Nanobody design against a DUF4864 domain-containing protein

A tyrosine on a loop of the target stood out at the binding site, offering both an aromatic ring and a hydroxyl group between a helical surface and a set of strands. The target was a DUF4864 domain-containing protein from Rhodobacterales, possibly a single domain of it, and the binder was a nanobody (VHH) of 118 residues. All structures and effects described here came from computation, and none from experiment.

Target sequence: MRNLISARAFSLVVALALAGPAAAQQAEIAETIQRQMDAFLAEDEGAAFGFASPGIQGLFGTPENFGRMVRDGYPMVWSPGDVRFGKLAERGGLWVQNVYVSDAAGAPHLLEYTMEQIDGRWCIAGVRILEMPEAAV

Starting nanobody: QVQLQESGGGLVQPGGSLRLSCAASGSLSKIFLMGWYRQVPGKERELVATILSNGSTIFADSARGRFTISRGNAKNTVYLQMNNLKPEDTAVYYCWSAEDWNDFGPTWGQGTQVTVSS

In silico complex, binder last:
Amino acid sequence: MRNLISARAFSLVVALALAGPAAAQQAEIAETIQRQMDAFLAEDEGAAFGFASPGIQGLFGTPENFGRMVRDGYPMVWSPGDVRFGKLAERGGLWVQNVYVSDAAGAPHLLEYTMEQIDGRWCIAGVRILEMPEAAV
Amino acid sequence: QVQLQESGGGLVQPGGSLRLSCAASGSLSKIFLMGWYRQVPGKERELVATILSNGSTIFADSARGRFTISRGNAKNTVYLQMNNLKPEDTAVYYCWSAEDWNDFGPTWGQGTQVTVSS
Repeated sequence: MRNLISARAFSLVVALALAGPAAAQQAEIAETIQRQMDAFLAEDEGAAFGFASPGIQGLFGTPENFGRMVRDGYPMVWSPGDVRFGKLAERGGLWVQNVYVSDAAGAPHLLEYTMEQIDGRWCIAGVRILEMPEAAV
Repeated sequence: QVQLQESGGGLVQPGGSLRLSCAASGSLSKIFLMGWYRQVPGKERELVATILSNGSTIFADSARGRFTISRGNAKNTVYLQMNNLKPEDTAVYYCWSAEDWNDFGPTWGQGTQVTVSS
């Protein structure tokens, strides 16, 4: 039992080292986004607000205002179903992560998360709803 | 791109009312959020009120119960009705709009001064 846990922990460390900086960065960005979504699912507006950048926090002022905006305007972020991370790209010194998410009714959505790193911590600086690509026939 | 023009600011006595207007032009079908922020010189801007495309509204605690926000019939104008104004409401009021919530994409108006004389 103890040896299997230790081997798994060692393997994870080695895999991260072999993946390089770009893969590690994407994993940290995805983790940040997932943690905010988990906070919304737990109805923890304070925690969810804490993942937003200082600029977003300034725009909405309080966790309650931020949470109400997300609940009323972005139900797929407020109560996400399945989540899949797509392309990550740099734009204008910021990082933009595509996120495929299902809403509570199972309908698919494509989101664009703008990510900012401040003092070594990733923050969500924006979320844009994109049009889903046309389905392949 | 959306362009925003505010109007309706001015000088009013405490307890008075003002109605601010914000006219949007450009690519209006992509507007998801419209609203009002205010800024006192030397301080950060703060939320006053926001209206979502689905009609939901968000108010700062200082504005709740005194201010209302609405969209015009053509959906290209947003109004802020300010009642029972206090000296603390003195600020430059900025209209803003966004396709989505983010701190990089908001379009801001030029601002309109509201002064509540004590």

Numbering runs sequentially along each chain and follows no antibody scheme. In the starting model that tyrosine, Y74, met the binder's F32, D100 and W101. W101, in CDR3, also lay among the target's I56, F60, F66, M69 and V127, while the binder's F104 rested on the strands at L94, T114 and A125. CDR2 ran along the target helix from N65 to D72, and the framework residues Y37 and W108 covered the target's L59. Each round altered the baseline, meaning the best design up to that point, and was compared with it.

Round 1 made the change N54->D in CDR2, where the asparagine had formed a hydrogen bond with the backbone of the target's D72. The variant was predicted to bind worse, and its placement on the target was uncertain. Aspartate has almost the same shape as asparagine but cannot donate a hydrogen bond, and it probably brought an unwelcome negative charge close to D72.

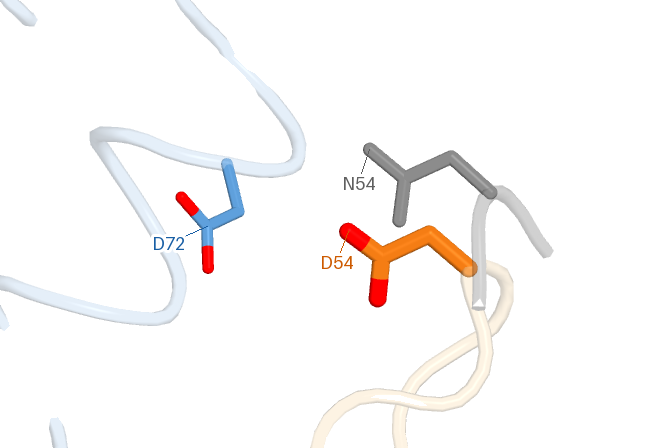
N54->D beside the target's D72, with the old side chain in gray, the new one in orange and target residues in blue. Each close-up shows one of several predicted models, with close polar atoms joined by dashes; the text goes by what most predictions agree on, which may be fewer bonds.

Round 2 tried N54->H, replacing the same hydrogen bond partner of the D72 backbone. Predicted binding was worse, again without a reliable model of the complex. Histidine can donate a hydrogen bond and carries no negative charge, so charge could not account for both results. The position seemed to need the particular size and geometry of the asparagine amide.

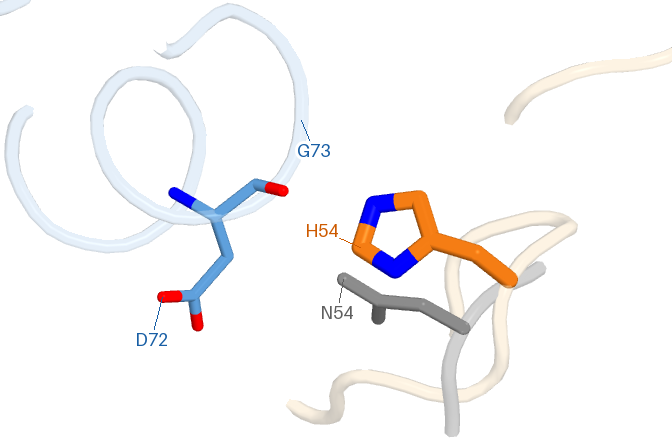
N54->H with the target's D72 and G73.

In round 3, I58->S replaced a CDR2 isoleucine that had lain against the target's N65, R68 and M69. This design was predicted to bind far worse. No dependable binding position emerged, but a small polar serine would plausibly leave bare the methionine and the aliphatic stem of the arginine that isoleucine had covered.

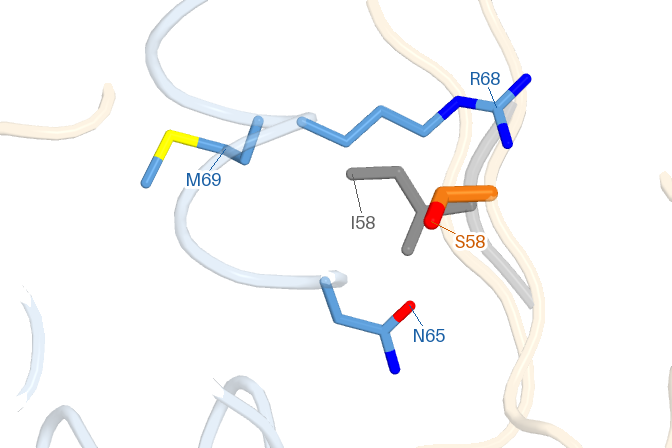
I58->S with the target's N65, R68 and M69.

Round 4 introduced F32->E in CDR1, where the phenylalanine ring had rested on the target's G73 and Y74. The prediction was for far worse binding, and the complex could not be modelled with confidence. A carboxylate is costly to remove from water, and this nonpolar patch probably offered little in return.

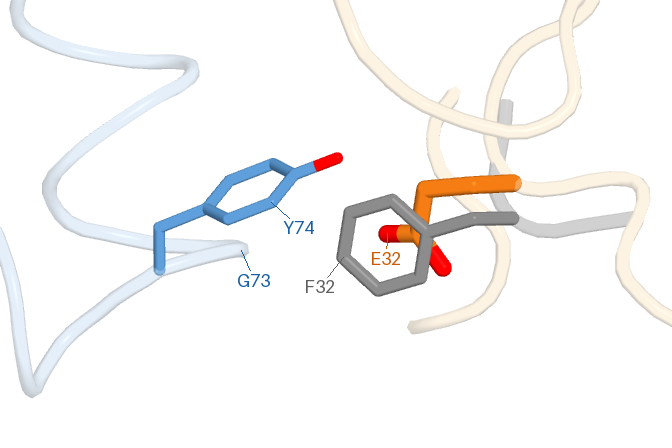
F32->E with the target's G73 and Y74.

Round 5 tested I58->Y, again replacing the isoleucine that spanned the target's N65, R68 and M69. The tyrosine variant was predicted to bind worse, though the drop was smaller than with serine. Its placement was also doubtful. Taken together, the two results suggested that this face of the helix suited a medium-sized aliphatic side chain, with serine too small and tyrosine too bulky.

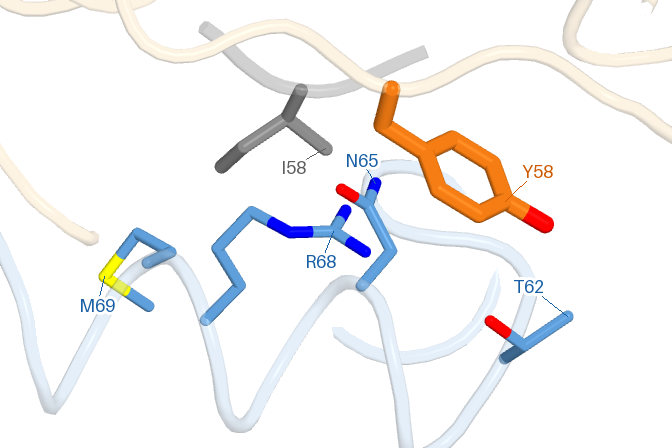
I58->Y with the target's T62, N65, R68 and M69.

The change in round 6 was S56->Y, at a CDR2 serine that sat against the target's D72. It was predicted to bind far worse, and the modelling did not settle on a trustworthy arrangement. CDR2 approached the helix closely here, so a large ring may simply have had no room.

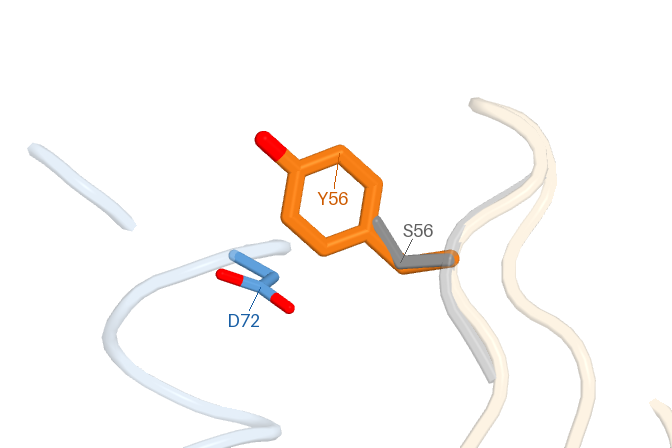
S56->Y beside the target's D72.

Round 7 moved to CDR3 with D100->P. The aspartate had hydrogen bonded to the target's Y74 and to the backbone of I129, and had lain along V127 and R128. With proline the nanobody was predicted to bind worse, and its position became uncertain. Proline cannot supply those side-chain hydrogen bonds, and its ring may also have strained the loop next to W101. The starting design remained the baseline.

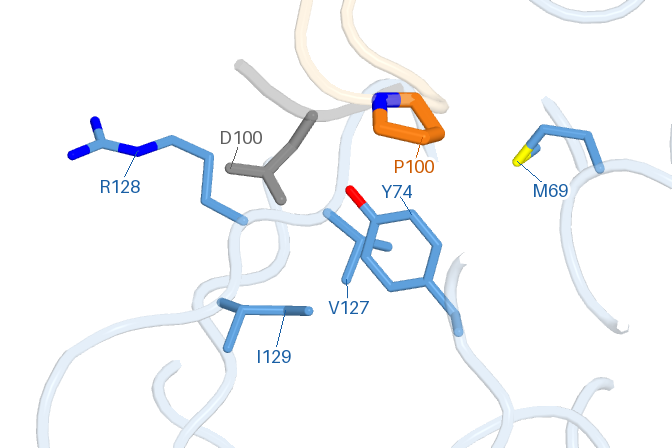
D100->P with the target's Y74, V127, R128 and I129.

Round 8 made P106->S further along CDR3, where the proline had only grazed the target's L59. The variant was predicted to bind far better and became the baseline. Serine touched L59 just as lightly, but the binder's W101 gained contact with the target's V70. The benefit therefore looked indirect: replacing the rigid proline may have let the loop seat its tryptophan more fully.

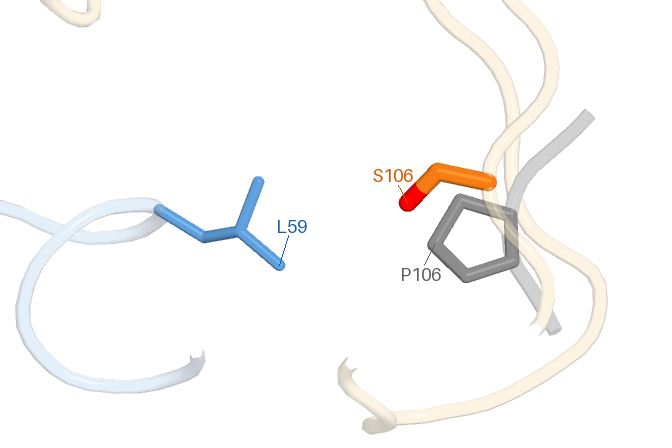
P106->S beside the target's L59.

Round 9 applied F32->V to the CDR1 ring that lay on the target's G73 and Y74. Predicted binding was better, and the change was carried forward together with S106. Valine only brushed Y74, while the binder's D100 picked up a hydrogen bond to that tyrosine, seen in the starting model but not in the preceding baseline. A compact nonpolar residue may have left room for that bond without introducing a charge, as glutamate had.

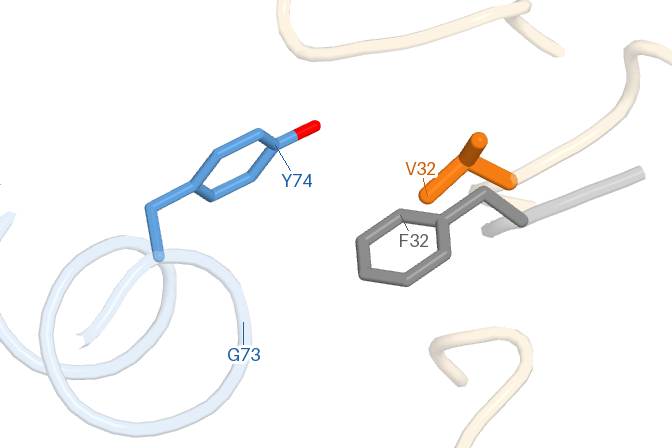
F32->V with the target's G73 and Y74.

In round 10, D100->I replaced the aspartate, which by then hydrogen bonded to the target's Y74 and lay against both Y74 and R128. The result was predicted to bind far worse. Isoleucine touched the target's G126 instead, the hydrogen bond was gone, and the binder's W101 lost contact with the target's F66. A branched hydrocarbon apparently could not stand in for the polar link and disturbed the neighbouring tryptophan as well.

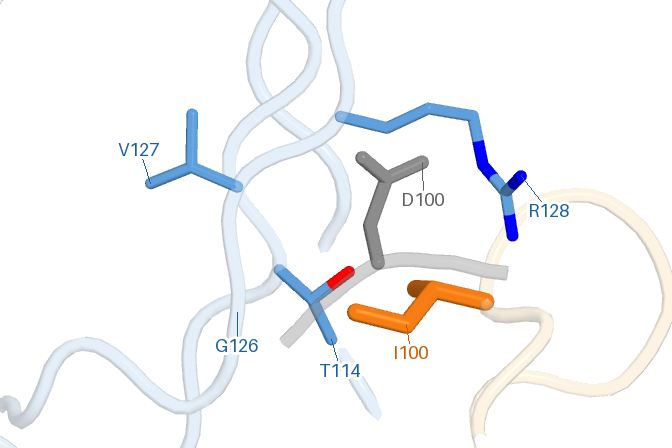
D100->I with the target's T114, G126, V127 and R128.

Round 11 tried D100->Y on the same aspartate, the partner of the target's Y74 and R128. This variant was predicted to bind worse. The ring lay along V127 and R128 but made no hydrogen bond to Y74, and the binder's W101 came away from the target's G126. All three replacements at this position had removed a small carboxylate, which suggested that hydrogen bonding to Y74, with a positive arginine nearby, mattered more than nonpolar surface.

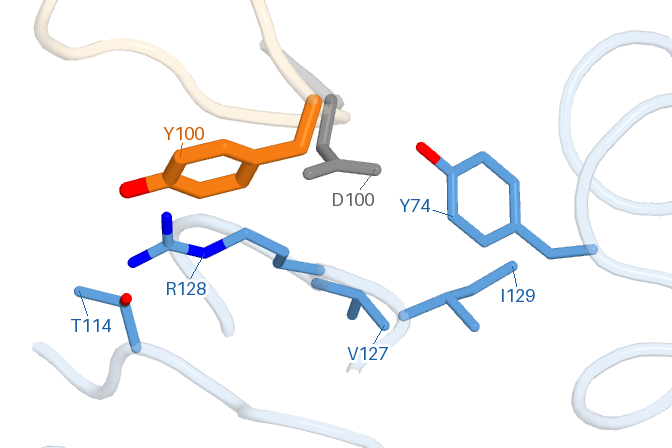
D100->Y with the target's Y74, V127, R128 and I129.

Round 12 made S106->D, at the CDR3 serine in light contact with the target's L59. Far worse binding was predicted, with no reliable placement of the nanobody. A negative charge beside a leucine, and close in sequence to the binder's own D103, may have been hard to accommodate or may have reshaped the loop.

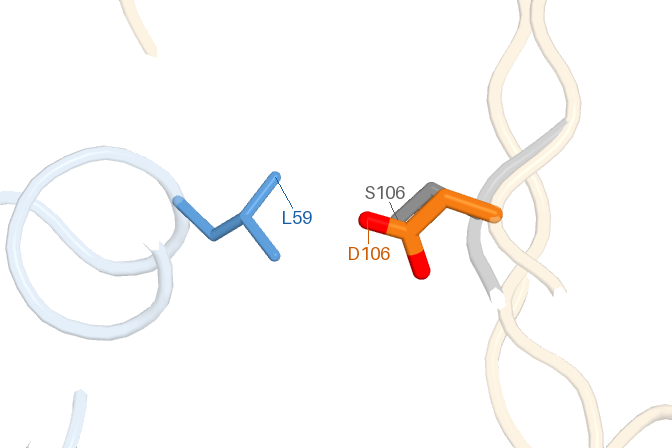
S106->D beside the target's L59.

Round 13 tested D103->S in CDR3. The aspartate had rested on the target's G55 and I56, formed a backbone-to-backbone hydrogen bond with A125, and sat near the like charge of E116. The variant was predicted to bind about as well as the baseline, which kept its aspartate. Serine only skimmed the target's I56 and L59, the bond to A125 disappeared, and the backbone of the binder's W101 lost its hydrogen bond to Y74. Relief from the repulsion with E116 may have offset those losses.

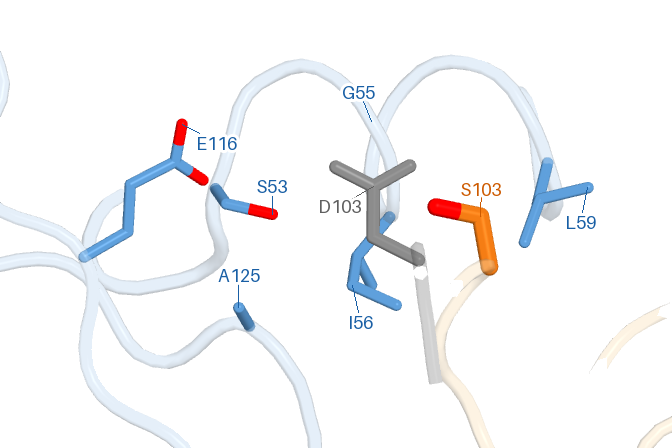
D103->S with the target's G55, I56, L59, E116 and A125.

In round 14 the change was S106->A, removing the hydroxyl from the serine at the edge of the target's L59. The alanine design was predicted to bind worse. It made no consistent contact with the target, and the binder's L33 and W101 lost their contacts with the target's F60 and V70, respectively. The absence of proline was evidently not the whole story. A small, uncharged polar side chain may have helped to shape the loop, although the contacts did not show how.

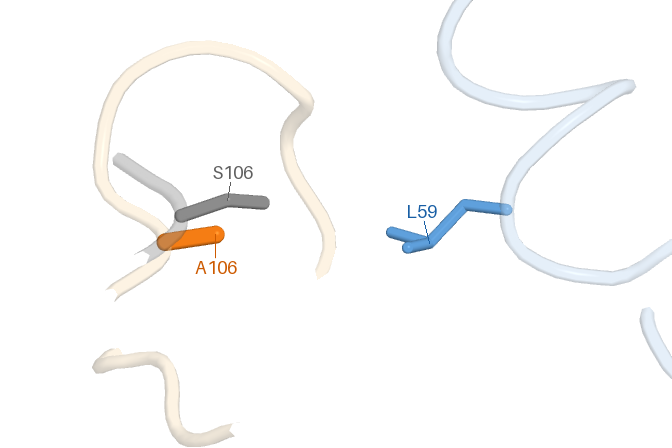
S106->A beside the target's L59.

Round 15 introduced T57->W in CDR2, where threonine had made marginal contact with the target's R68. Binding was predicted to be worse. The tryptophan found no lasting partner on the target, and the binder's L33 lost contact with the target's F60. The added bulk appeared to gain nothing and may have shifted the way the nanobody sat.

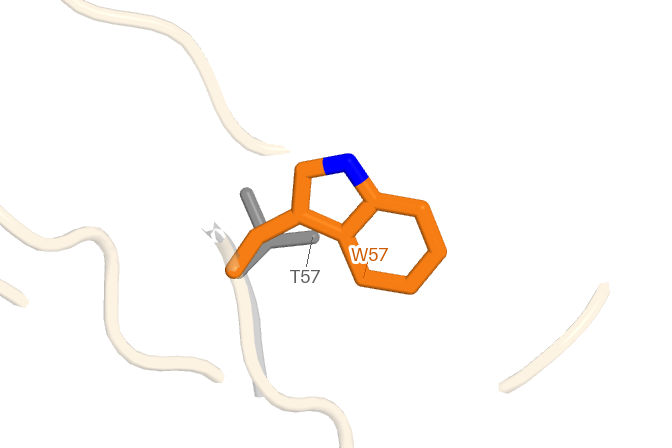
T57->W, with no target residue close enough to be drawn.

Round 16 made L52->Y, at a CDR2 leucine that lightly touched the target's M69, D72 and G73. The variant was predicted to bind far worse, and its modelled position could not be trusted. As at positions 56 and 58, a tyrosine was probably too large for the space between CDR2 and the helix, even though the original contacts had been slight.

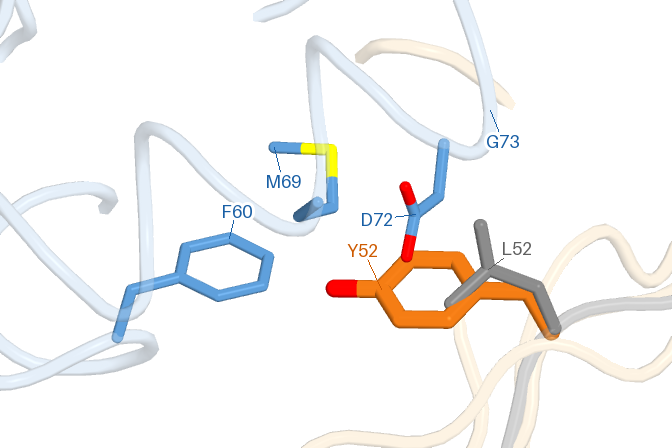
L52->Y with the target's F60, M69, D72 and G73.

Round 17 applied I31->N to a CDR1 isoleucine that had no persistent contact with the target. It was predicted to bind better and became the baseline. Asparagine just reached the target's Y74 and I129. Elsewhere, the binder's L47 moved from the target's N65 to F60, its L52 settled against M69, and its E99 met R128. The binder's R64 was no longer near the like charge of the target's R68, while the backbone hydrogen bond from W101 to Y74 was lost. A polar residue at this edge may have allowed a small, favourable shift of the whole interface.

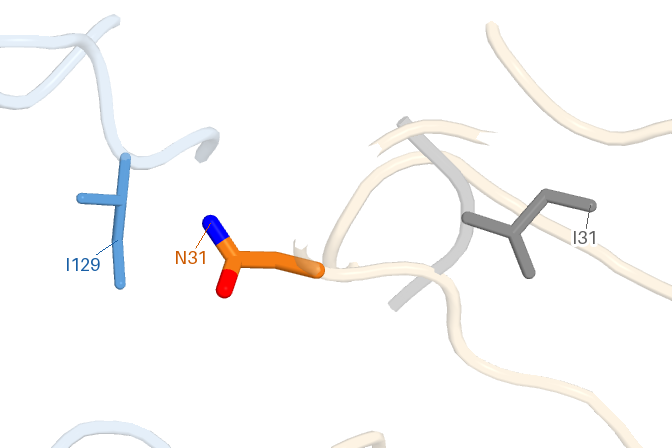
I31->N with the target's I129.

The best design overall combined I31->N/F32->V/P106->S. It was predicted to bind far better than the starting nanobody, and its interface was modelled with confidence.

Final nanobody: QVQLQESGGGLVQPGGSLRLSCAASGSLSKNVLMGWYRQVPGKERELVATILSNGSTIFADSARGRFTISRGNAKNTVYLQMNNLKPEDTAVYYCWSAEDWNDFGSTWGQGTQVTVSS

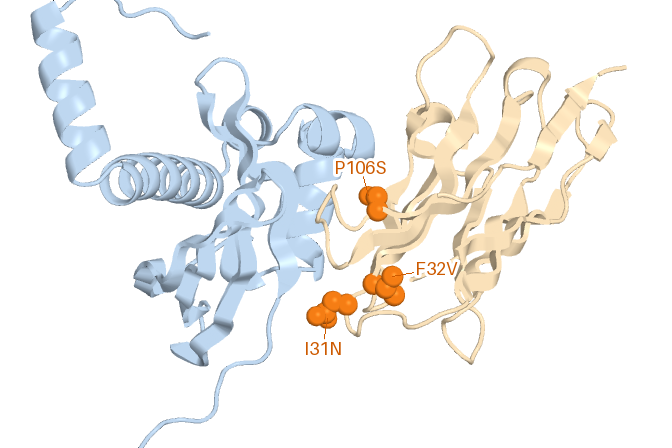
The whole final complex, with the target in pale blue, the binder in pale orange and the side chains that differ from the start as orange spheres.

The predictions favored an interface built around CDR3. The binder's W101 filled a hydrophobic pocket that included the target's I56, F60, F66, M69, Y74 and V127, and its F104 covered the strands near L94 and A125. Backbone hydrogen bonds tied W101 to the target's V127 and D103 to A125. The binder's E99 formed a salt bridge with R128, its N102 hydrogen bonded to T114, and its Y37, W96 and W108 surrounded L59. Apart from D103, where serine made little difference, these positions were never varied, so their importance was inferred from contacts alone.

Among the binder positions tested, the predictions favored aspartate at 100 for the target's Y74 and R128, asparagine at 54 for the D72 backbone, and medium-sized aliphatic residues at 52 and 58 along the helix. They also favored small side chains at 56 and 57, a compact nonpolar one at 32, and uncharged polar ones at 31 and 106, where little direct contact was needed. They argued against large aromatics in CDR2, negative charges at 32, 54 or 106, proline at 100 or 106, and any trade of the polar contacts at 100 for hydrophobic bulk.